# Minibinder interface with a Txe/YoeB family toxin

The target is a Txe/YoeB family addiction module toxin from uncultured Succinatimonas sp.

Target sequence: MMKIWSPKAWKDYENWIDTDIKTVKRINKLLKDIERCAPGSPTVGKAEKLKYSNQGLLSIRIDKKNRLIYRIEQEGLYIISCCGHYD

Starting binder: METRSEVVARRMRRALARYPLPTTRQPLRSLMIDFFLILFDAEDEGMTPEEVEAAFDRFYRAFRRTNGGRERVKRAFRALRAARRLLRRAR

Backbone model:
Amino acid sequence: MMKIWSPKAWKDYENWIDTDIKTVKRINKLLKDIERCAPGSPTVGKAEKLKYSNQGLLSIRIDKKNRLIYRIEQEGLYIISCCGHYD
Amino acid sequence: METRSEVVARRMRRALARYPLPTTRQPLRSLMIDFFLILFDAEDEGMTPEEVEAAFDRFYRAFRRTNGGRERVKRAFRALRAARRLLRRAR
């Protein structure tokens, strides 16, 4: 599956590379699980739909403060944000 | 018998084959993520940071000769090197 990073999401990821490599490791595991998992897997089943977005955005926990915000489309996995929580 | 470095290089070649022309930003980013996964697994399996660096440098030199001076790919690999150094320091 192709991964398509928003400008914000890629900047978030690069910032994690510079500041907290354990978070990079967690994000990479989440992305791998999303790419390989059927609907209903434990990782994918923890994803929550963002109720105030009509774009089908999903949120999954990175840690206490941070969420991975993403969308699955026909052409690939769109990564919207990987720093901060729903706002 | 395949050395640890040869395993890492083989896995990197397989990841590269998924993106035969990684000349745009999004395929290059995907390849970089796959390389991170390979390098993290190698360290978790007991490769020293020096062995991991050597394996990546060997792969990168071979890749660079084969693919010429593709600047976007070189920048992605430079960033990956920086990330690996930070991983070693975080231990």
């Amino acid at each position: 599956m192709m991964k398509i990073w928003s400008p914000k999401a890629w900047k978030d990821y690069e910032n994690w590379i510079d500041t907290d490599i354990k978070t990079v490791k967690r994000i990479n595991k989440l992305l791998k699980d999303i790419e390989r998992c059927a609907p209903g897997s434990p990782t994918v089943g923890k994803a929550e739909k963002l109720k105030y977005s009509n774009q089908g955005l999903l949120s999954i926990r990175i840690d206490k403060k941070n969420r991975l915000i993403y969308r699955i489309e026909q052409e690939g996995l769109y990564i919207i944000s990987c720093c901060g929580h729903y706002d | 018998m395949e050395t640890r470095s040869e395993v890492v290089a083989r896995r990197m070649r397989r990841a590269l084959a998924r993106y035969p022309l990684p000349t745009t930003r999004q395929p290059l980013r995907s390849l970089m993520i796959d390389f991170f996964l390979i390098l993290f697994d190698a360290e978790d399996e007991g490769m020293t940071p020096e062995e991991v660096e050597a394996a990546f440098d060997r792969f990168y030199r071979a890749f660079r000769r084969t693919n010429g001076g593709r600047e976007r790919v070189k920048r992605a690999f430079r960033a990956l090197r920086a990330a690996r150094r930070l991983l070693r320091r975080a231990r």

Nothing here rests on measurement; every structure and outcome is a prediction.

## Helix 2 and the target's aromatic residues

Step 1 is I33L+F36M, in binder helix 2. I33 packs against the target's W5 and Y13, and F36 against its Y13 and I17. Set against the parent, here the starting design, the variant is a weaker predicted binder. It has no reliable pose. Both replacements are hydrophobic, so shape may matter here.

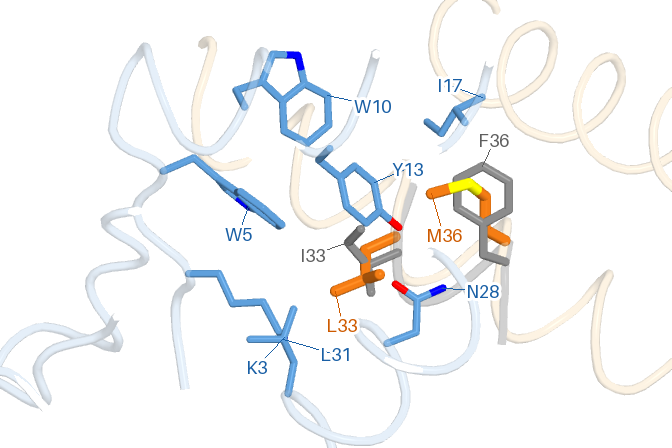
I33L+F36M near the target's W5, Y13 and I17, with old side chains gray, new ones orange and target residues blue. Throughout, dashed lines are the polar contacts of just the one model drawn; the text counts only contacts that most of the models share.

Step 2, R29Q+F36V, changes F36 together with R29, which lies against the target's W5 and W10. Predicted affinity falls sharply. No dependable complex emerges. Arginine can lay its long chain and flat, charged tip over a tryptophan ring, which glutamine may imitate poorly.

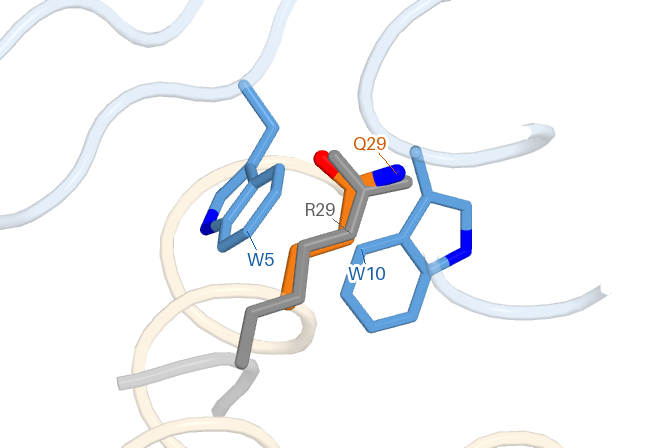
R29Q beside the target's W5 and W10.

Step 3, F36H+F40M, replaces both F36 and F40, whose ring covers the target's I21, V24 and K25. This binder is expected to hold the target less tightly. Its placement is uncertain, but polar histidine and flexible methionine could each cover greasy surface less well.

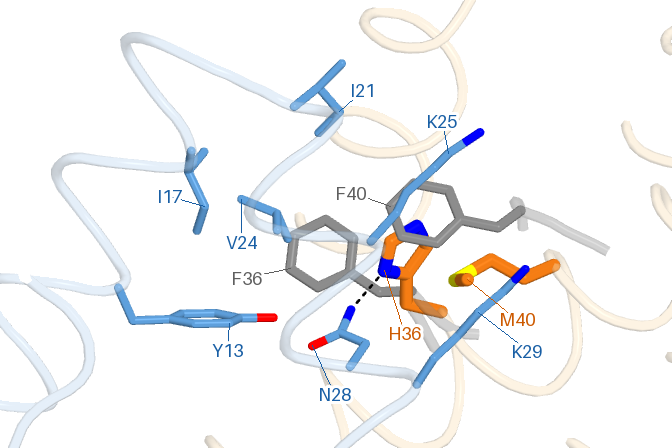
F36H+F40M with the target's Y13, I17, I21, V24 and K25.

In step 4, R29Y+A90Q alters the arginine on the target's tryptophans and a helix 4 alanine with no steady contact. The pair is a predicted loss for binding. With the pose unresolved, neither mutation can be singled out.

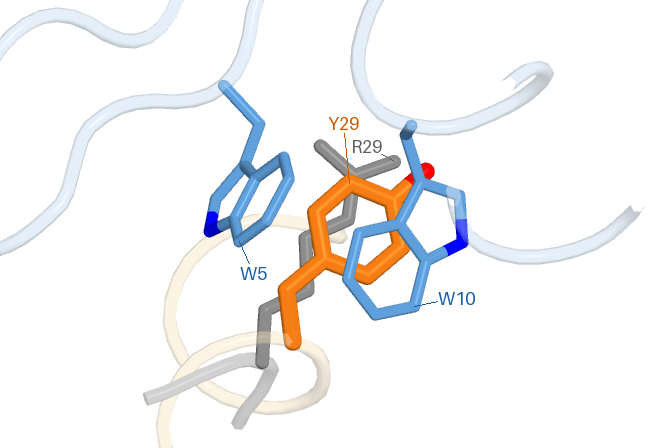
R29Y next to the target's W5 and W10.

Step 5, F36L+D44F, takes the ring off the target's Y13 and I17 and replaces D44, which forms a salt bridge with the target's K25. The variant is modelled as a weaker binder than the parent. It finds no convincing pose. Trading an acid for a large hydrophobe beside a lysine is a plausible cost.

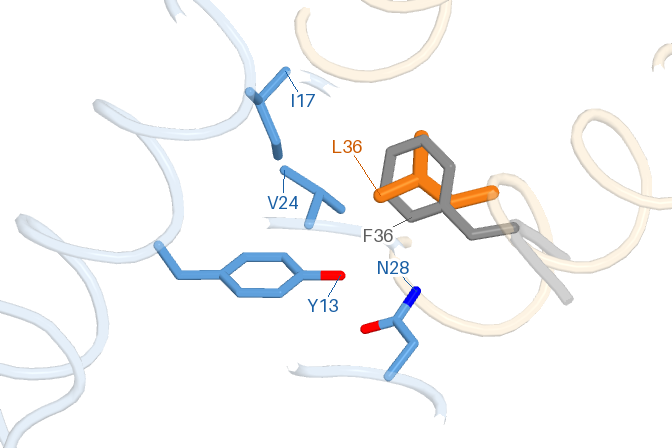
F36L among the target's Y13, I17, V24 and N28.

Step 6 modifies the binder through P27K+F40Y. P27 rests on the target's M2, and F40 on its I21, V24 and K25. Computed affinity drops steeply. The geometry is unclear, though lysine adds charge beside methionine and tyrosine brings a hydroxyl to a largely nonpolar patch.

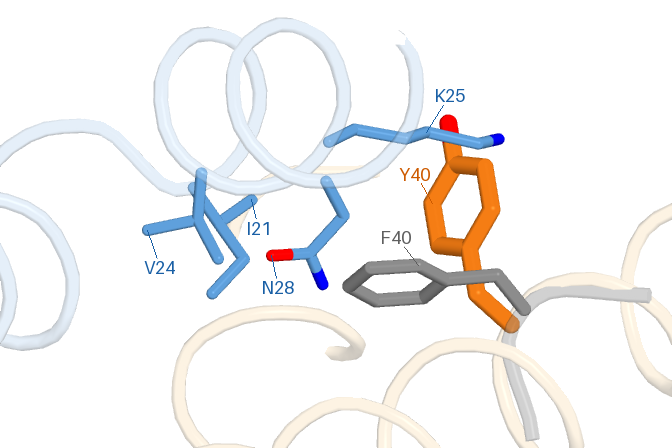
F40Y superimposed on the parent complex, near the target's I21, V24 and K25.

## Helices 2 and 4 along the target's helical face

Step 7 is F36L+L86I. F36 contacts the target's Y13 and I17, while L86, in helix 4, contacts its I17 and D18. The binder is predicted to bind far more tightly, and becomes the parent.

L36 only grazes the target's Y13 and N28, and I86 packs on its I17. Three other binder residues gain contacts: L37 with the target's K32, R89 through a salt bridge with its D18, and A90 with its I21. The pair may let both helices settle more closely, although F36L was also part of the weaker step 5 variant.

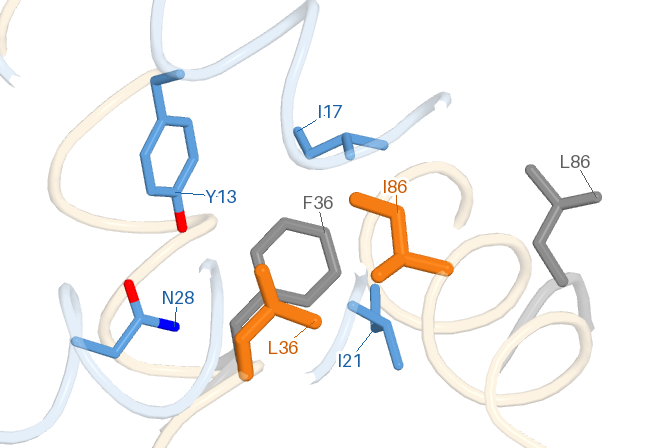
F36L+L86I near the target's Y13, I17, I21 and N28, with the earlier binder superimposed on the variant's pose.

Step 8, L36F+A82R, restores the ring at the lightly engaged position 36 and changes A82, which has no steady contact. Together they are a predicted loss. F36 regains the target's Y13 and I17, R82 pairs with its D18, and F40 reaches its V24. However, L37 loses the target's K32 and A90 its I21, suggesting that local gains can disturb the wider fit.

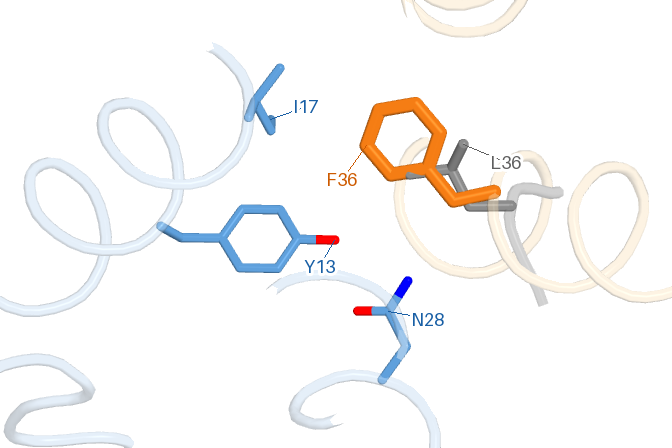
L36F with the target's Y13, I17 and N28.

Step 9 is I33A+A90L. I33 now touches the target's W5, Y13 and N28, and A90 its I21. The variant is a much weaker predicted binder than the parent. A33 keeps only W5, and L90 still touches I21. The binder's Y19 and S30 gain contacts with the target's M2 and K3, respectively, but these apparently cannot offset a gap at 33, extra bulk at 90, or both.

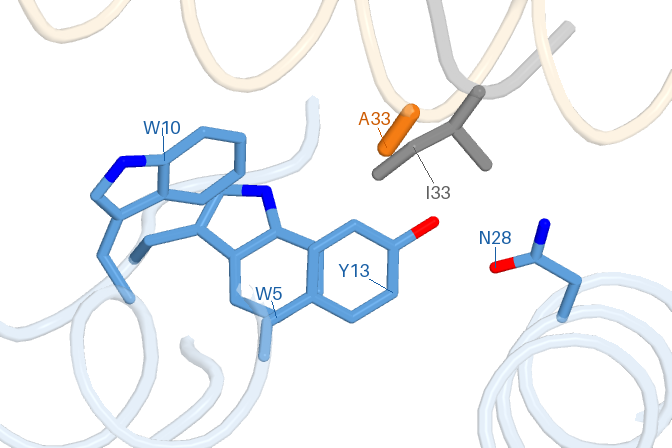
I33A facing the target's W5, W10, Y13 and N28.

Step 10, R29E+F40L, replaces the arginine on the target's W5 and W10 and the ring on its I21 and K25. Modelled affinity falls a long way. No trustworthy pose remains. Glutamate cannot make a cation–π interaction with tryptophan, and leucine offers less surface than phenylalanine; either could contribute.

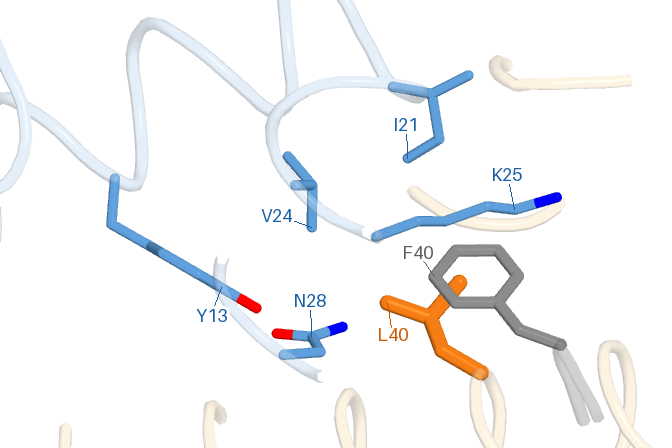
F40L near the target's I21, V24 and K25.

Step 11, L36V+E43Y, changes the leucine brushing the target's Y13 and N28 and a helix 2 glutamate without a steady partner. Binding is expected to be far looser. The complex is poorly defined. Valine favors helices less than leucine does, which might matter here and in step 2.

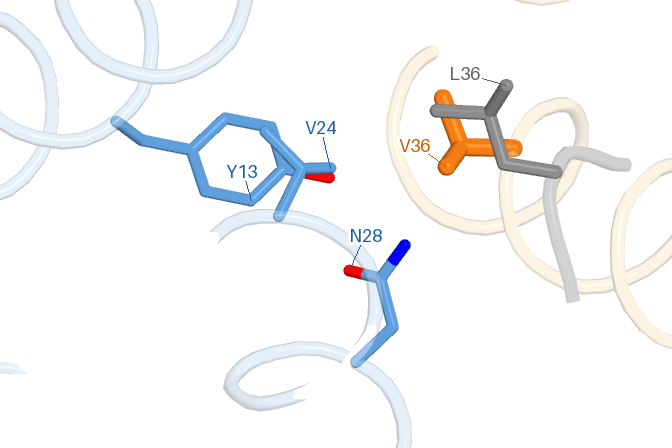
L36V beside the target's Y13, V24 and N28.

Step 12, I33L+F40V, alters the contacts with the target's W5, Y13 and N28 and with its I21 and K25. It is a large computed loss. The binder cannot be placed reliably, but valine is probably too short to stand in for the ring, and I33L again appears in a weaker variant.

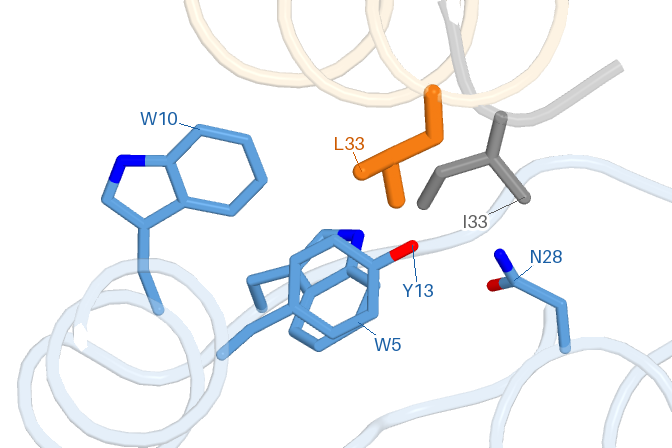
I33L with the target's W5, W10, Y13 and N28.

## The target's N-terminal strand and the binder's loop

Step 13 is Q26M+R29L. The binder's Q26 packs on the target's I4 and hydrogen-bonds to the backbone of its W5, while R29 covers W5 and W10. The variant is predicted to be far weaker than the parent. No clear pose results. Methionine cannot supply glutamine's hydrogen bond and leucine lacks arginine's reach, so both are suspects.

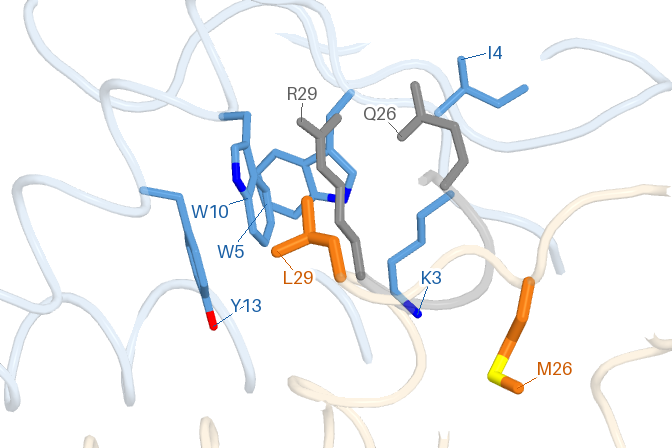
Q26M+R29L superimposed on the parent complex, near the target's I4, W5 and W10.

Step 14 introduces R4P+S30N. R4, in binder helix 1, has no steady contact, and S30 just brushes the target's K3. Predicted affinity rises, and this variant becomes the parent.

N30 packs on K3 and hydrogen-bonds to its backbone and to the target's W5. P4 stays out of contact, so asparagine's longer reach and amide group are the likelier cause. I33 also gains the target's W10, while the binder's M32 loses it and D44 loses its salt bridge with the target's K25.

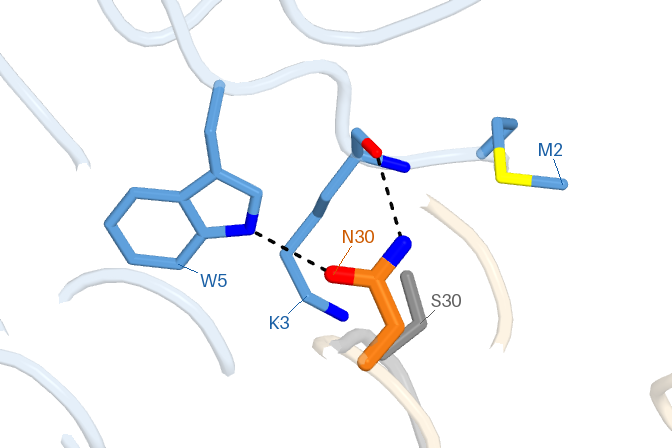
S30N alongside the target's M2, K3 and W5.

Step 15, L21G+P22A, changes two binder loop residues with no steady target contact. The binder is expected to bind about as tightly as the parent, which is kept. Neither new residue engages the target, probably explaining the tolerance. M32 regains the target's W10 and D44 its K25, without evident benefit.

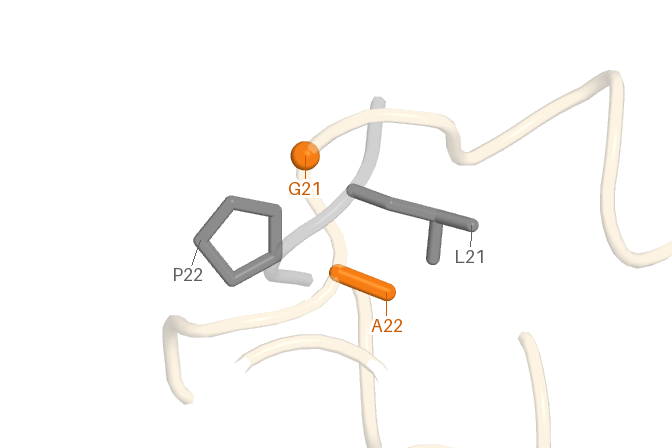
L21G+P22A, with no target residue close enough to be drawn.

## Around the target's I21 and N28

In step 16, L28S+A90L replaces L28, a helix 2 residue with no steady contact, and the alanine against the target's I21. The pair is a large predicted loss. S28 contacts nothing steadily, L90 stays on I21, and M32 regains the target's W10, so the contacts do not explain the result. Serine might destabilize the binder's helix.

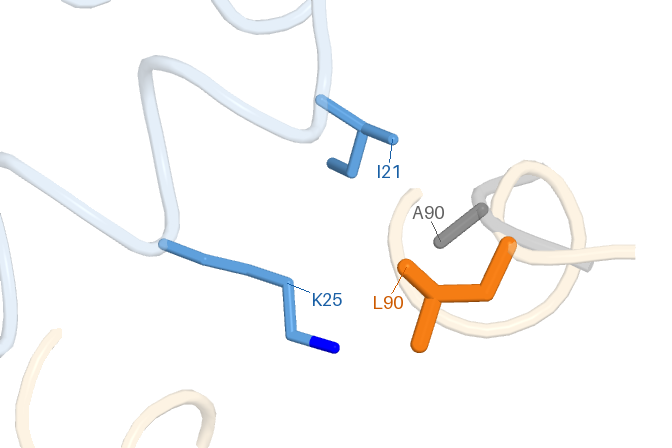
A90L beside the target's I21 and K25.

Step 17, P27Q+A90L, combines the same change at 90 with one at P27, now only brushing the target's M2. The variant is a weaker modelled binder than the parent. Both positions keep their partners, while M32 gains the target's W10 and E43 pairs with its K25. All three variants carrying A90L fare worse, hinting at limited room beside I21, though none isolates it.

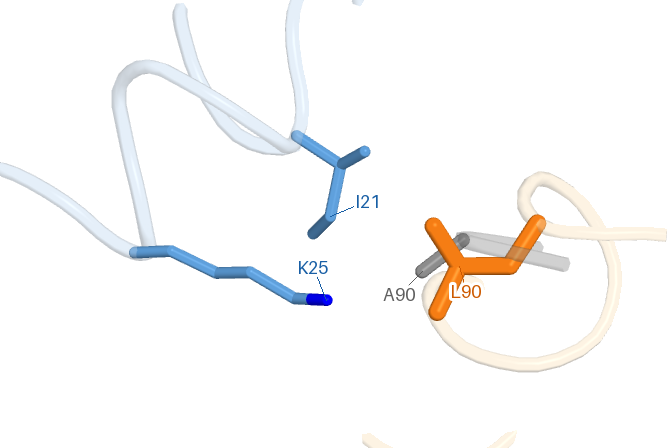
A90L against the target's I21, with K25 nearby.

Step 18 applies L37E+I86L. L37 packs on the target's N28 and I86 on its I17. Computed affinity falls. E37 forms a salt bridge with the target's K32, and M32, L36 and F40 add packing. But L86 shifts from I17 to the target's I21, and R89 loses its salt bridge with the target's D18, so helix 4 may sit less well.

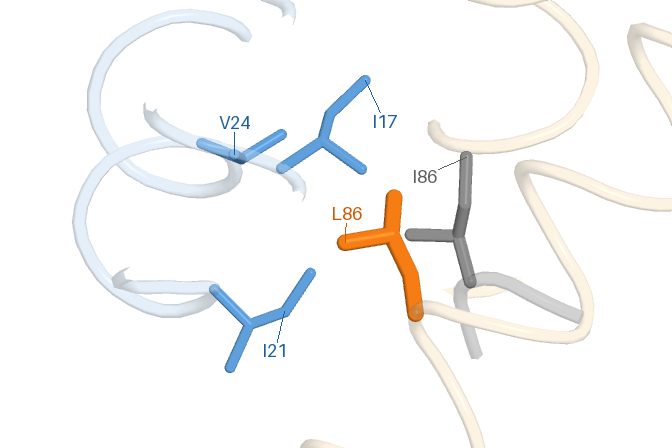
I86L near the target's I17, I21 and V24.

Step 19, L21G+L37T, changes the noncontacting loop leucine and the leucine on the target's N28. The binder is predicted to bind more tightly, and both mutations are kept. T37 hydrogen-bonds to N28, while G21 remains out of contact. D34 and D44 gain salt bridges with the target's K3 and K25, and R89 hydrogen-bonds to the backbone of its I17. Since L21G was part of neutral step 15, the threonine's polar match probably accounts for the gain.

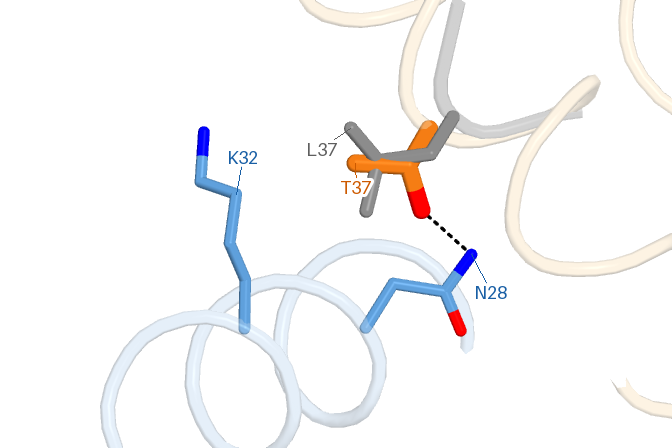
L37T with the target's N28 and K32.

## What this target wants

The best design carries R4P+L21G+S30N+F36L+L37T+L86I and is predicted to bind far better than the start.

Final binder: METPSEVVARRMRRALARYPGPTTRQPLRNLMIDFLTILFDAEDEGMTPEEVEAAFDRFYRAFRRTNGGRERVKRAFRALRAARRILRRAR

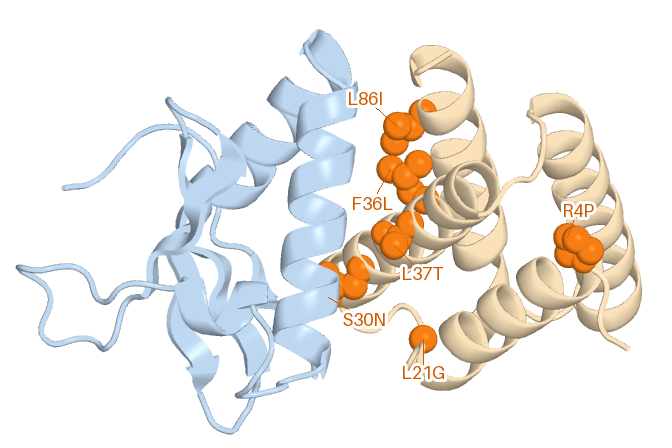
The final complex, with the target pale blue, the binder pale orange and side chains that differ from the start as orange spheres.

Along the target's strand, the predictions favor amides at binder positions 26 and 30, hydrogen-bonding to the backbone of W5 and K3, with P27 resting on M2. The target's aromatic patch suits a long cationic side chain at 29, over W10, and isoleucine at 33, against W5, W10 and Y13.

On the target's helical face, they favor phenylalanine at binder position 40 and a small residue at 90, both against I21, with I86 and R89 at I17. Leucine appears to suit 36, at least alongside I86, and threonine at 37 gives the target's N28 a polar partner. The binder's D34, D41 and D44 meet the target's K3, K32 and K25, respectively.

The predictions argue against replacing R29, I33 or F40, enlarging A90, or putting valine at 36, although every such mutation was tested with another. An added salt bridge alone is no sign of tighter predicted binding; the fit of both helices seems to matter more.